Side-chain replacements in a minibinder against a Nocardioides PqqD family protein

The target is a PqqD family protein from Nocardioides.

Target sequence: MRCSDGGVTVSLIERASDVAWVDDQTRVVVLRLGHLADLPLVLEGSAAAIWRLLEVGTSQLTLVRIIADMFNLSSSEVEGDVNRFLDSAEQAGVISRMQSE

Starting binder sequence: QSAREKALEALRKGNASRPLLEEEEPSDKDLDNYAKLFEKAVLKKGDITKKSVKKQAAAYLEQLEAQGMSKKAIKKLEKKIKKVIKKLQ

The two are predicted to dock like this:
Amino acid sequence: MRCSDGGVTVSLIERASDVAWVDDQTRVVVLRLGHLADLPLVLEGSAAAIWRLLEVGTSQLTLVRIIADMFNLSSSEVEGDVNRFLDSAEQAGVISRMQSE
Amino acid sequence: QSAREKALEALRKGNASRPLLEEEEPSDKDLDNYAKLFEKAVLKKGDITKKSVKKQAAAYLEQLEAQGMSKKAIKKLEKKIKKVIKKLQ
């Protein structure tokens, strides 16, 4: 198993270890555990789909490819929207990024 | 509207998290989810003593009300949380 190609560091994205969530088939509601006073976040559509994909640590590139396939779009057409969600989720503290290696 | 434009619209419609109580009164299903969230959060922290769980419940309800949850919804959620506290005992 090779860890890097061409010297590019791969970041893995995962659900934060301190969150709880409920998935009721139509949407996901997420809450940070150390922050019970924070308002829960509601994830729908593609945001919920991305959340479900994060059951295991997953690279941004893999997420983009899967979401593109789900929506029958190219990776370049969805990359900005996927990144926007990941940035928002990271700022809300419900996902974390880990460097592989 | 082309198939591509429809797909982009669908992608973006769900692409962001939103505040829980932005515009509408939460449904009973929403309140069930918030009670279930509370249960999961308390279980993950591991302090399920009755006194501690009651303090956490009060803080949770107070913050949700401060963030805009109506008093009616808070009362409904409080009833559901009381069942959670009893369950955890």
């Amino acid at each position: 198993m090779r860890c890097s190609d061409g010297g590019v560091t791969v970041s893995l994205i995962e659900r934060a270890s301190d969150v709880a969530w409920v998935d009721d088939q139509t949407r996901v509601v997420v809450l940070r555990l150390g922050h019970l006073a924070d308002l829960p976040l509601v994830l729908e559509g593609s945001a919920a789909a991305i959340w479900r994909l994060l059951e295991v640590g997953t690279s941004q590139l893999t997420l983009v490819r899967i979401i593109a396939d789900m929506f029958n779009l190219s990776s370049s057409e969805v990359e900005g929207d996927v990144n926007r969600f990941l940035d928002s989720a990271e700022q809300a503290g419900v996902i974390s990024r880990m460097q592989s290696e | 509207q082309s198939a591509r434009e429809k797909a982009l619209e669908a992608l973006r419609k769900g692409n962001a998290s939103r505040p829980l109580l932005e515009e509408e009164e939460p449904s009973d299903k929403d309140l069930d989810n918030y009670a279930k969230l509370f249960e999961k959060a308390v279980l993950k922290k591991g302090d399920i003593t009755k006194k501690s769980v009651k303090k956490q419940a009060a803080a949770y309800l107070e913050q949700l009300e401060a963030q805009g949850m109506s008093k009616k919804a808070i009362k409904k959620l409080e009833k559901k949380i009381k069942k959670v506290i009893k369950k955890l005992q």

All structures and binding effects described here are computed, and none is measured.

Step 1. A10I/P19L/L37M alters the binder's Ala10 (helix 1), which rests on target Phe71, Pro19 (loop), which grazes target Leu39, and Leu37 (helix 2), which covers target Ala20, Trp21, Val22, Val29 and Leu31. Placed in the parent sequence, here the starting design, these replacements shift predicted binding unfavorably. No reliable pose emerges, so contacts cannot explain the loss, and the set is discarded.

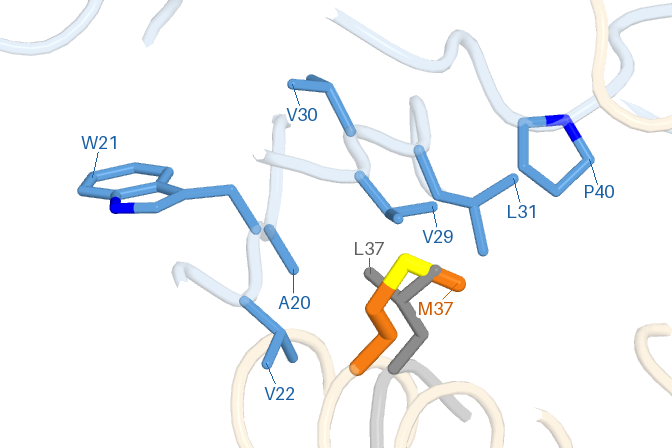
L37M near target Trp21, Val29 and Leu31, with the old side chain gray, the new one orange and target residues blue. Here and below, any dashes link polar atoms that lie close in one sampled model; the description keeps to bonds found in a majority of the models.

Step 2. L21M changes a binder loop residue with no lasting target contact. When it is introduced, predicted binding is essentially unchanged. Methionine finds no steady partner either, although binder Asn15 gains a hydrogen bond to target Ser46. This position seems to contribute little, and leucine stays.

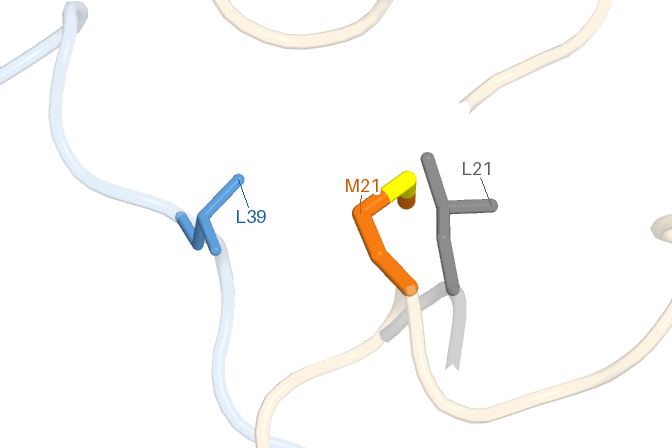
L21M beside target Leu39.

Step 3. N15D/D30W/L37M replaces the binder's loop residue Asn15, hydrogen-bonded to the backbone of target Asp81, and Asp30 (helix 2), salt-bridged to target Arg27, along with Leu37 on its hydrophobic patch. According to the structural model, binding decreases. The complex cannot be placed with confidence, and the parent sequence stands. Bringing an acid near Asp81 and removing one from Arg27 could both be costly, but neither effect is isolated.

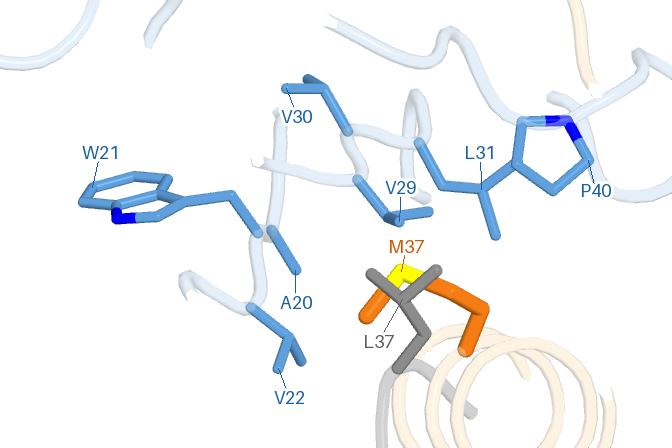
L37M against target Ala20, Val22 and Leu31.

Step 4. R4K/L20P/A41E involves the binder's Arg4 (helix 1), paired with target Glu77, Leu20 (loop), lying on target Val42, and Ala41 (helix 2), touching target Leu33. When modeled, the complex is about as stable as before. Lys4 preserves the salt bridge, Pro20 loses steady contact, and Glu41 hydrogen-bonds to the backbone of target Gly34. The binder loop trades backbone bonds with target Ala47 and Asp81 for others with Val42 and Glu44. Gains and losses may cancel, and nothing is retained.

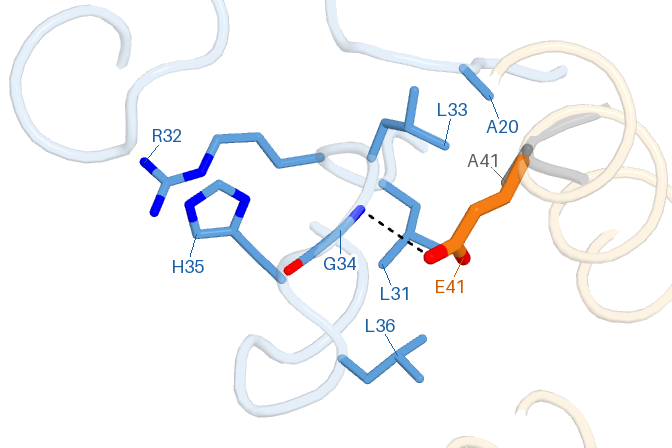
A41E near target Leu33 and Gly34.

Step 5. L8F/L20F/K45E changes the binder's Leu8 (helix 1), which meets target Leu73, Leu20, on target Val42, and Lys45 (helix 2), which has no stable partner. The model leaves the strength of the interface about the same. Phe8 reaches target Glu77 as well as Leu73, Phe20 only brushes target Leu39 and Pro40, and Glu45 bonds to the target's Gly34 backbone. The added bulk brings no evident benefit, and the set is not adopted.

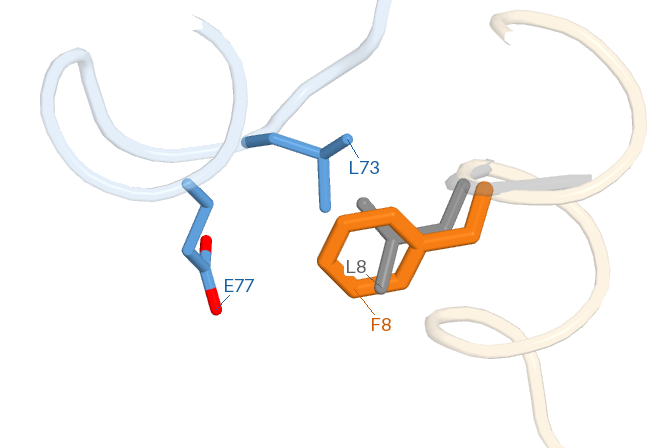
L8F beside target Leu73 and Glu77.

Step 6. K44W replaces a lysine in binder helix 2 that hydrogen-bonds to the backbone of target Val19 and leans on Leu33. With it, the binder is predicted to grip the target about equally well. Tryptophan gives up that bond but lies against target Asp18 and Leu33, while binder Tyr60 reaches target Leu36. Packing apparently compensates for the polar contact, and Lys44 remains.

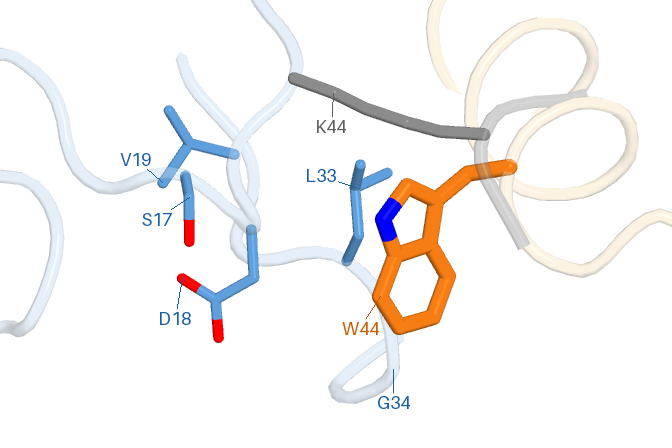
K44W near target Asp18, Val19 and Leu33.

Step 7. R12Y/L37M/Q56G alters the binder's Arg12 (helix 1), salt-bridged to target Asp81, Leu37, on the target's strands, and Gln56 (helix 3), against target Leu36. In the parent sequence, the combination moves computed binding in an unfavorable direction. It yields no dependable pose and is dropped. L37M is common to steps 1, 3 and 7, suggesting that flexible methionine fits the patch less well than branched leucine, although it is never tested alone.

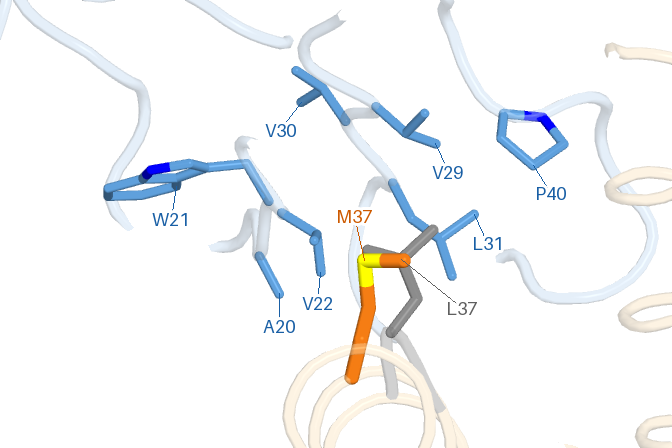
L37M among target Trp21, Val22 and Val29.

Step 8. A16L/K36D/A41G changes the binder's Ala16 (loop) and Lys36 (helix 2), which lightly touch target Val42 and Val22 respectively, and Ala41, on target Leu33. Once these are introduced, modeled binding is much as it was. Leu16 settles among target Leu41, Leu43, Phe85, Ser88 and Ala89, Asp36 meets target Val22, and Gly41 makes only slight contact. Binder Arg12 and Asn15 lose contacts with target Asp81, perhaps offsetting the new hydrophobic packing. The parent sequence is kept.

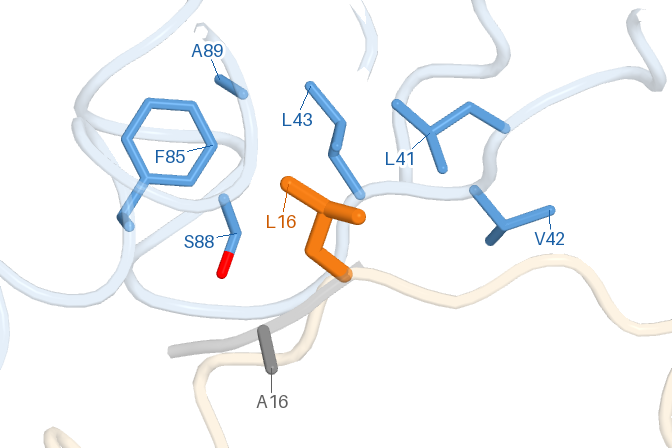
A16L among target Leu41, Leu43 and Phe85.

Step 9. K45R exchanges the unengaged lysine in binder helix 2 for another basic residue. According to the structural model, binding increases greatly. Arg45 packs against target Leu33 and hydrogen-bonds to its backbone, while binder Asn33 and Ala59 gain packing on target Asp24 and Leu36 respectively. Since charge is conserved, the likely advantage is arginine's reach and its flat guanidinium group, which can donate hydrogen bonds to a backbone carbonyl. This variant becomes the parent sequence.

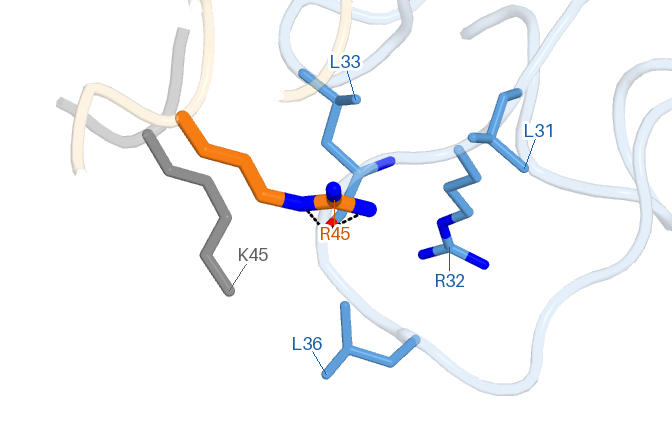
K45R near target Arg32, Leu33 and Leu36.

Step 10. G14A/S17A/Q63R involves the binder's loop residues Gly14, backbone-bonded to target Ala47, and Ser17, loosely adjoining target Leu41 and its neighbors, plus Gln63 (helix 3), on target Ala37 and Leu39. In the model, the stability of the complex is essentially unaffected. Ala14 keeps its bond and touches target Glu44, Ala17 rests on Leu41, and Arg63 bonds to the Ala37 backbone. Binder Ala59 leaves target Leu36, which may counter these additions, and the set is not kept.

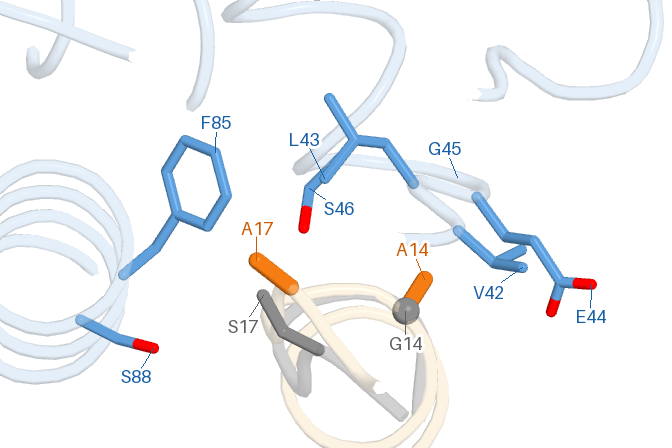
G14A and S17A near target Val42, Glu44 and Phe85.

Step 11. R4L/L20I/R45I replaces the binder's Arg4, paired with target Glu77, Leu20, on target Pro40 and Val42, and Arg45, bonded to target Leu33. The model indicates a much weaker interface. Ile20 maintains the packing and adds a backbone bond to Pro40, but Leu4 and Ile45 scarcely reach the target. Aliphatic side chains can supply neither arginine's salt bridge nor its hydrogen bond, which probably explains the decline. The set is rejected.

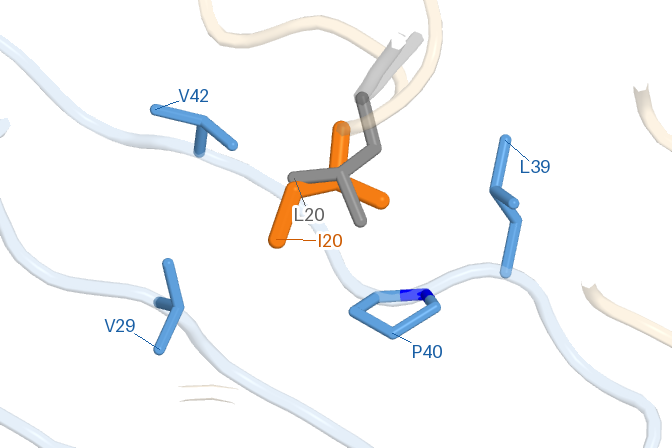
L20I beside target Pro40 and Val42.

Step 12. A7R/L11F/R45F alters binder Arg45, at target Leu33, and two residues of binder helix 1: Ala7, on target Leu73, and Leu11, which sits among target Phe71, Val78 and Asp81 while its backbone bonds to Ser46. This binder is expected to grip the target far worse. Arg7 bonds to the backbone of target Phe71 and Asn72, and Phe11 extends to target Ile67 and Leu73. Phe45 touches target Asp18 and Leu33 without hydrogen bonding. That missing bond, or crowding at position 11, may outweigh the broader contact, and the parent sequence stands.

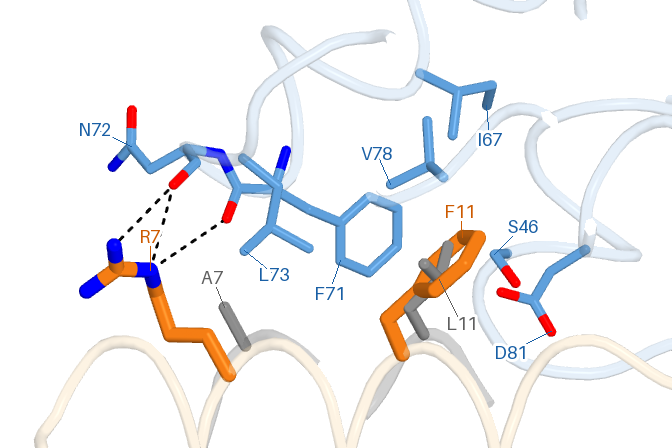
L11F and A7R near target Phe71, Asn72, Leu73 and Val78.

Step 13. R4K/L11Q/S17L changes the binder's Arg4, at target Glu77, Leu11, between target Phe71 and Val78, and Ser17, grazing target Leu41. Placed in the parent sequence, these replacements shift predicted binding sharply for the worse. Lys4 holds the salt bridge and Leu17 gains hydrophobic neighbors, including target Phe85 and Val94. However, Gln11 puts a polar amide in largely nonpolar surroundings, and binder Arg45 loses its bond to target Leu33. Either could be responsible, and the set is discarded.

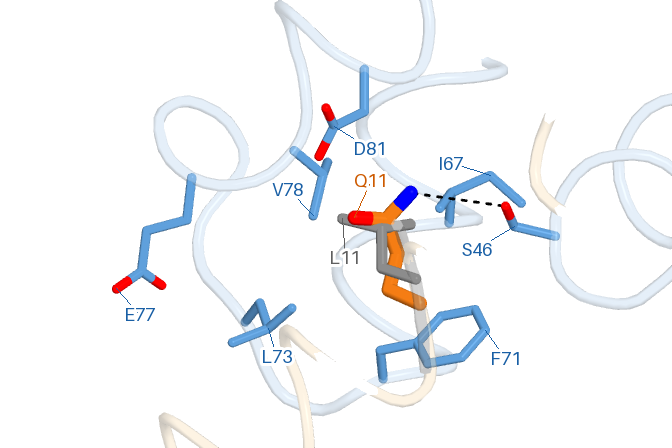
L11Q among target Phe71, Leu73, Val78 and Asp81.

Step 14. L11A/Q63R/Q67N replaces binder Leu11 in the same pocket, together with Gln63, on target Ala37 and Leu39, and Gln67 (helix 3), also on Leu39. When they are introduced, computed binding is essentially unchanged. Ala11 keeps the Ser46 bond and Phe71 contact but no longer reaches Val78 or Asp81. Arg63 bonds to the Ala37 backbone, and Asn67 stays on Leu39. Filling the pocket thus seems dispensable, unless the other replacements compensate. None is carried forward.

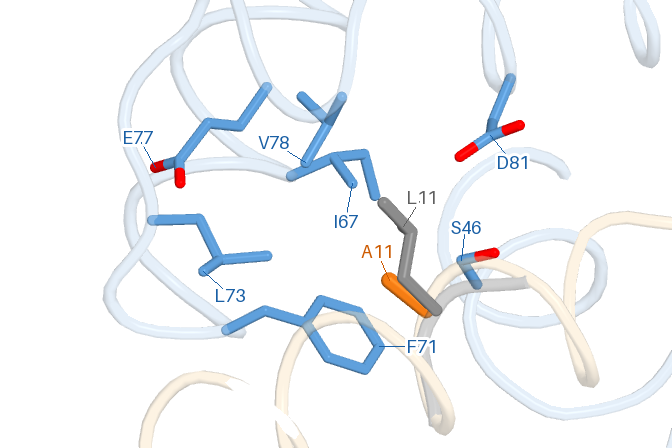
L11A near target Ser46, Phe71 and Val78.

Step 15. L11D/N33D/R45M involves the binder's pocket residue Leu11, Asn33 (helix 2), which touches target Val22 and hydrogen-bonds to Asp24, and Arg45, bonded to target Leu33. According to the structural model, binding decreases. Asp11 lies near target Asp81 and Asp33 near target Asp24, although Asp33 also pairs with target Arg27. Met45 hardly touches Leu33. Charge repulsion and the missing arginine are both plausible causes, and the parent sequence is retained.

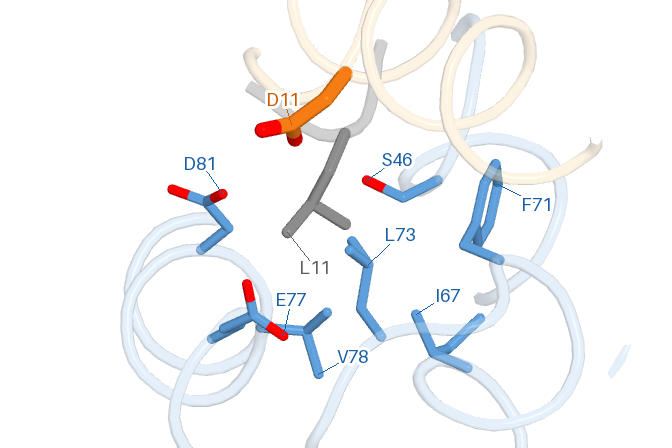
L11D near target Phe71, Glu77 and Asp81.

Step 16. S17A/D30E/Q63R alters the binder's Ser17, loosely against target Leu41, Asp30, paired with target Arg27, and Gln63, on target Ala37 and Leu39. When modeled, the complex is stabilized. Ala17 packs against Leu41, Glu30 maintains the salt bridge, and Arg63 covers Ala37 and Leu39. Binder Arg18 and Leu20 gain backbone bonds to target Val42 and Pro40 respectively. Comparison with step 10 hints that the longer acid helps, but that variant also contains G14A, so credit remains shared. This becomes the parent sequence.

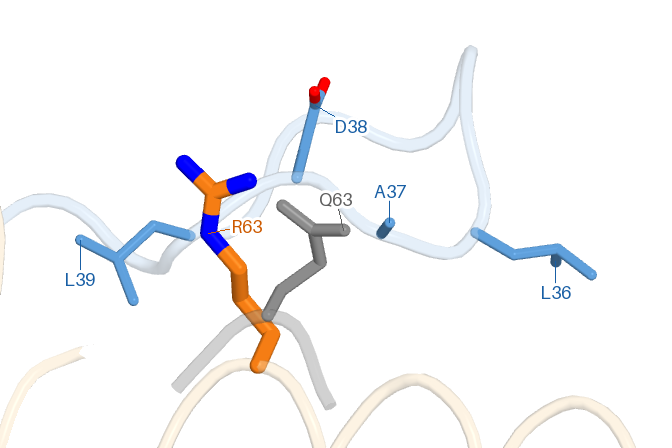
Q63R beside target Ala37 and Leu39.

Step 17. G14A/E22P/Y34L changes the binder's Gly14, backbone-bonded to target Ala47, Glu22, a loop residue without a steady partner, and Tyr34 (helix 2), now hydrogen-bonded to target Arg27. The model indicates a stronger interface. Ala14 trades its bond for packing on target Glu44, neither Pro22 nor Leu34 holds a target contact, and binder Ala59 reaches target Ala37. These contacts do not explain the gain, though alanine and proline may stiffen the loop. All three replacements enter the parent sequence.

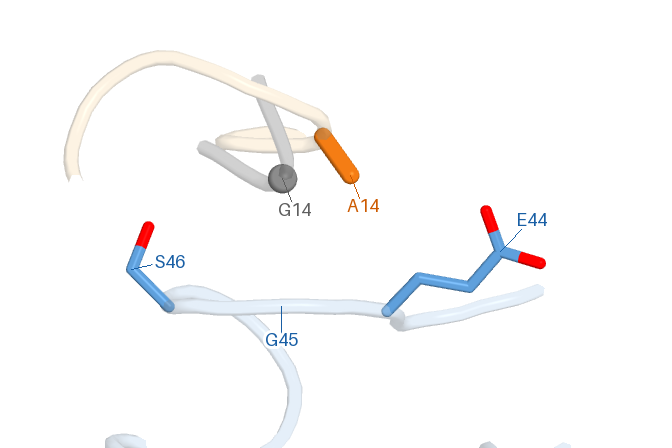
G14A near target Glu44, Gly45 and Ser46.

Step 18. R63K replaces the arginine in binder helix 3, which here bonds to the backbone of target Ala37 and lies on Leu39. With lysine, the predicted grip on the target is about the same. Lys63 packs against both residues without the hydrogen bond, suggesting that this bond matters little when a long side chain covers the surface. Arg63 stays.

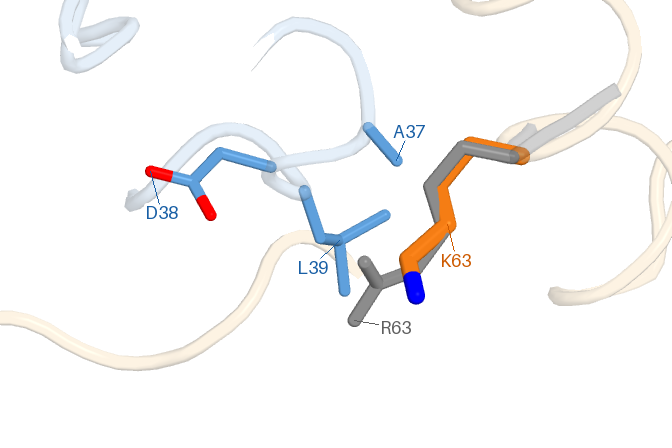
R63K beside target Ala37, Asp38 and Leu39.

Step 19. L20A/L37V/Q67N shortens the binder's Leu20, on target Pro40 and Val42, Leu37, spanning the target's hydrophobic strands and Pro40, and Gln67, on target Leu39. In the parent sequence, the set shifts predicted binding unfavorably. Ala20 keeps its backbone bond to Pro40 but trades Val42 for Leu41, Val37 trades Pro40 for target Val30, and Asn67 remains on Leu39. Binder Ala10 and Lys44 lose contact with target Phe71 and Leu33 respectively. Other replacements at positions 20 and 67 are tolerated in earlier steps, casting suspicion on Val37 without isolating it. The set is rejected.

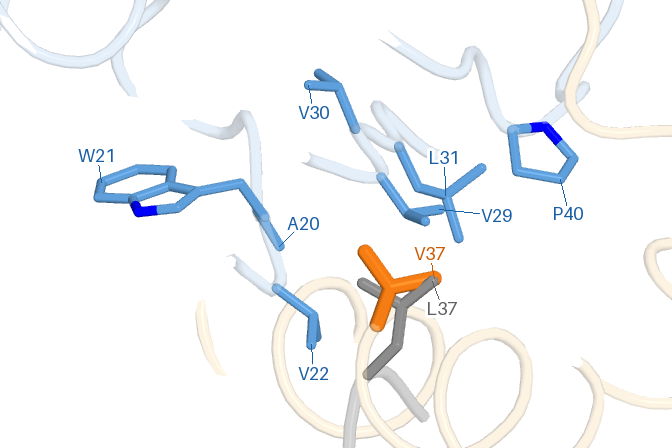
L37V among target Ala20, Trp21, Val29, Val30 and Leu31.

The best design overall is that of step 17, carrying G14A/S17A/E22P/D30E/Y34L/K45R/Q63R. Its interface is modeled with confidence, and it is predicted to bind far better than the starting design.

Final binder sequence: QSAREKALEALRKANAARPLLPEEEPSDKELDNLAKLFEKAVLKRGDITKKSVKKQAAAYLERLEAQGMSKKAIKKLEKKIKKVIKKLQ

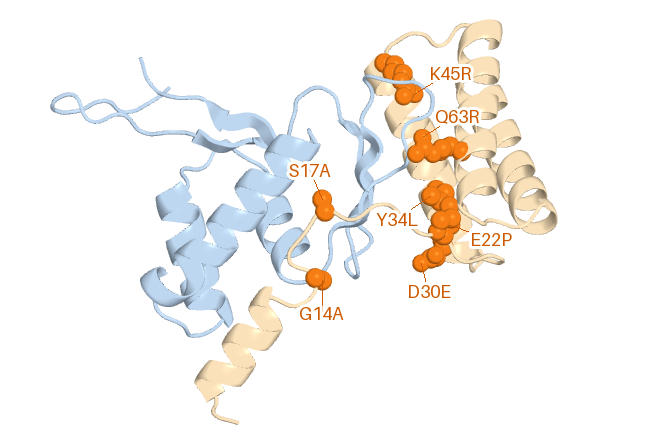
The final complex, with the target pale blue, the binder pale orange and side chains that differ from the start as orange spheres.

Against this target, the predictions most clearly favor arginine at binder position 45, packed against target Leu33 and hydrogen-bonded to the backbone there. They also favor leucine at position 37, over the hydrophobic patch formed by target Ala20, Trp21, Val22, Val29 and Leu31. Binder position 11 appears to suit a nonpolar residue of modest size, leucine or alanine, beside target Phe71.

Around these sites, the favored design matches charges, with binder Arg4 facing target Glu77, Arg12 facing Asp81, and Glu30 facing Arg27. The binder loop pairs its backbone with target Pro40 and Val42 and carries alanines at 14 and 17 and proline at 22. At position 63, either arginine or lysine can cover target Leu39.

The predictions disfavor hydrophobic replacements for binder Arg45, methionine or valine at 37, polar or aromatic residues at 11, and acids beside target Asp24 or Asp81, although all these cautions rest on combined replacements. Extra contact from larger hydrophobic side chains does not reliably improve modeled binding.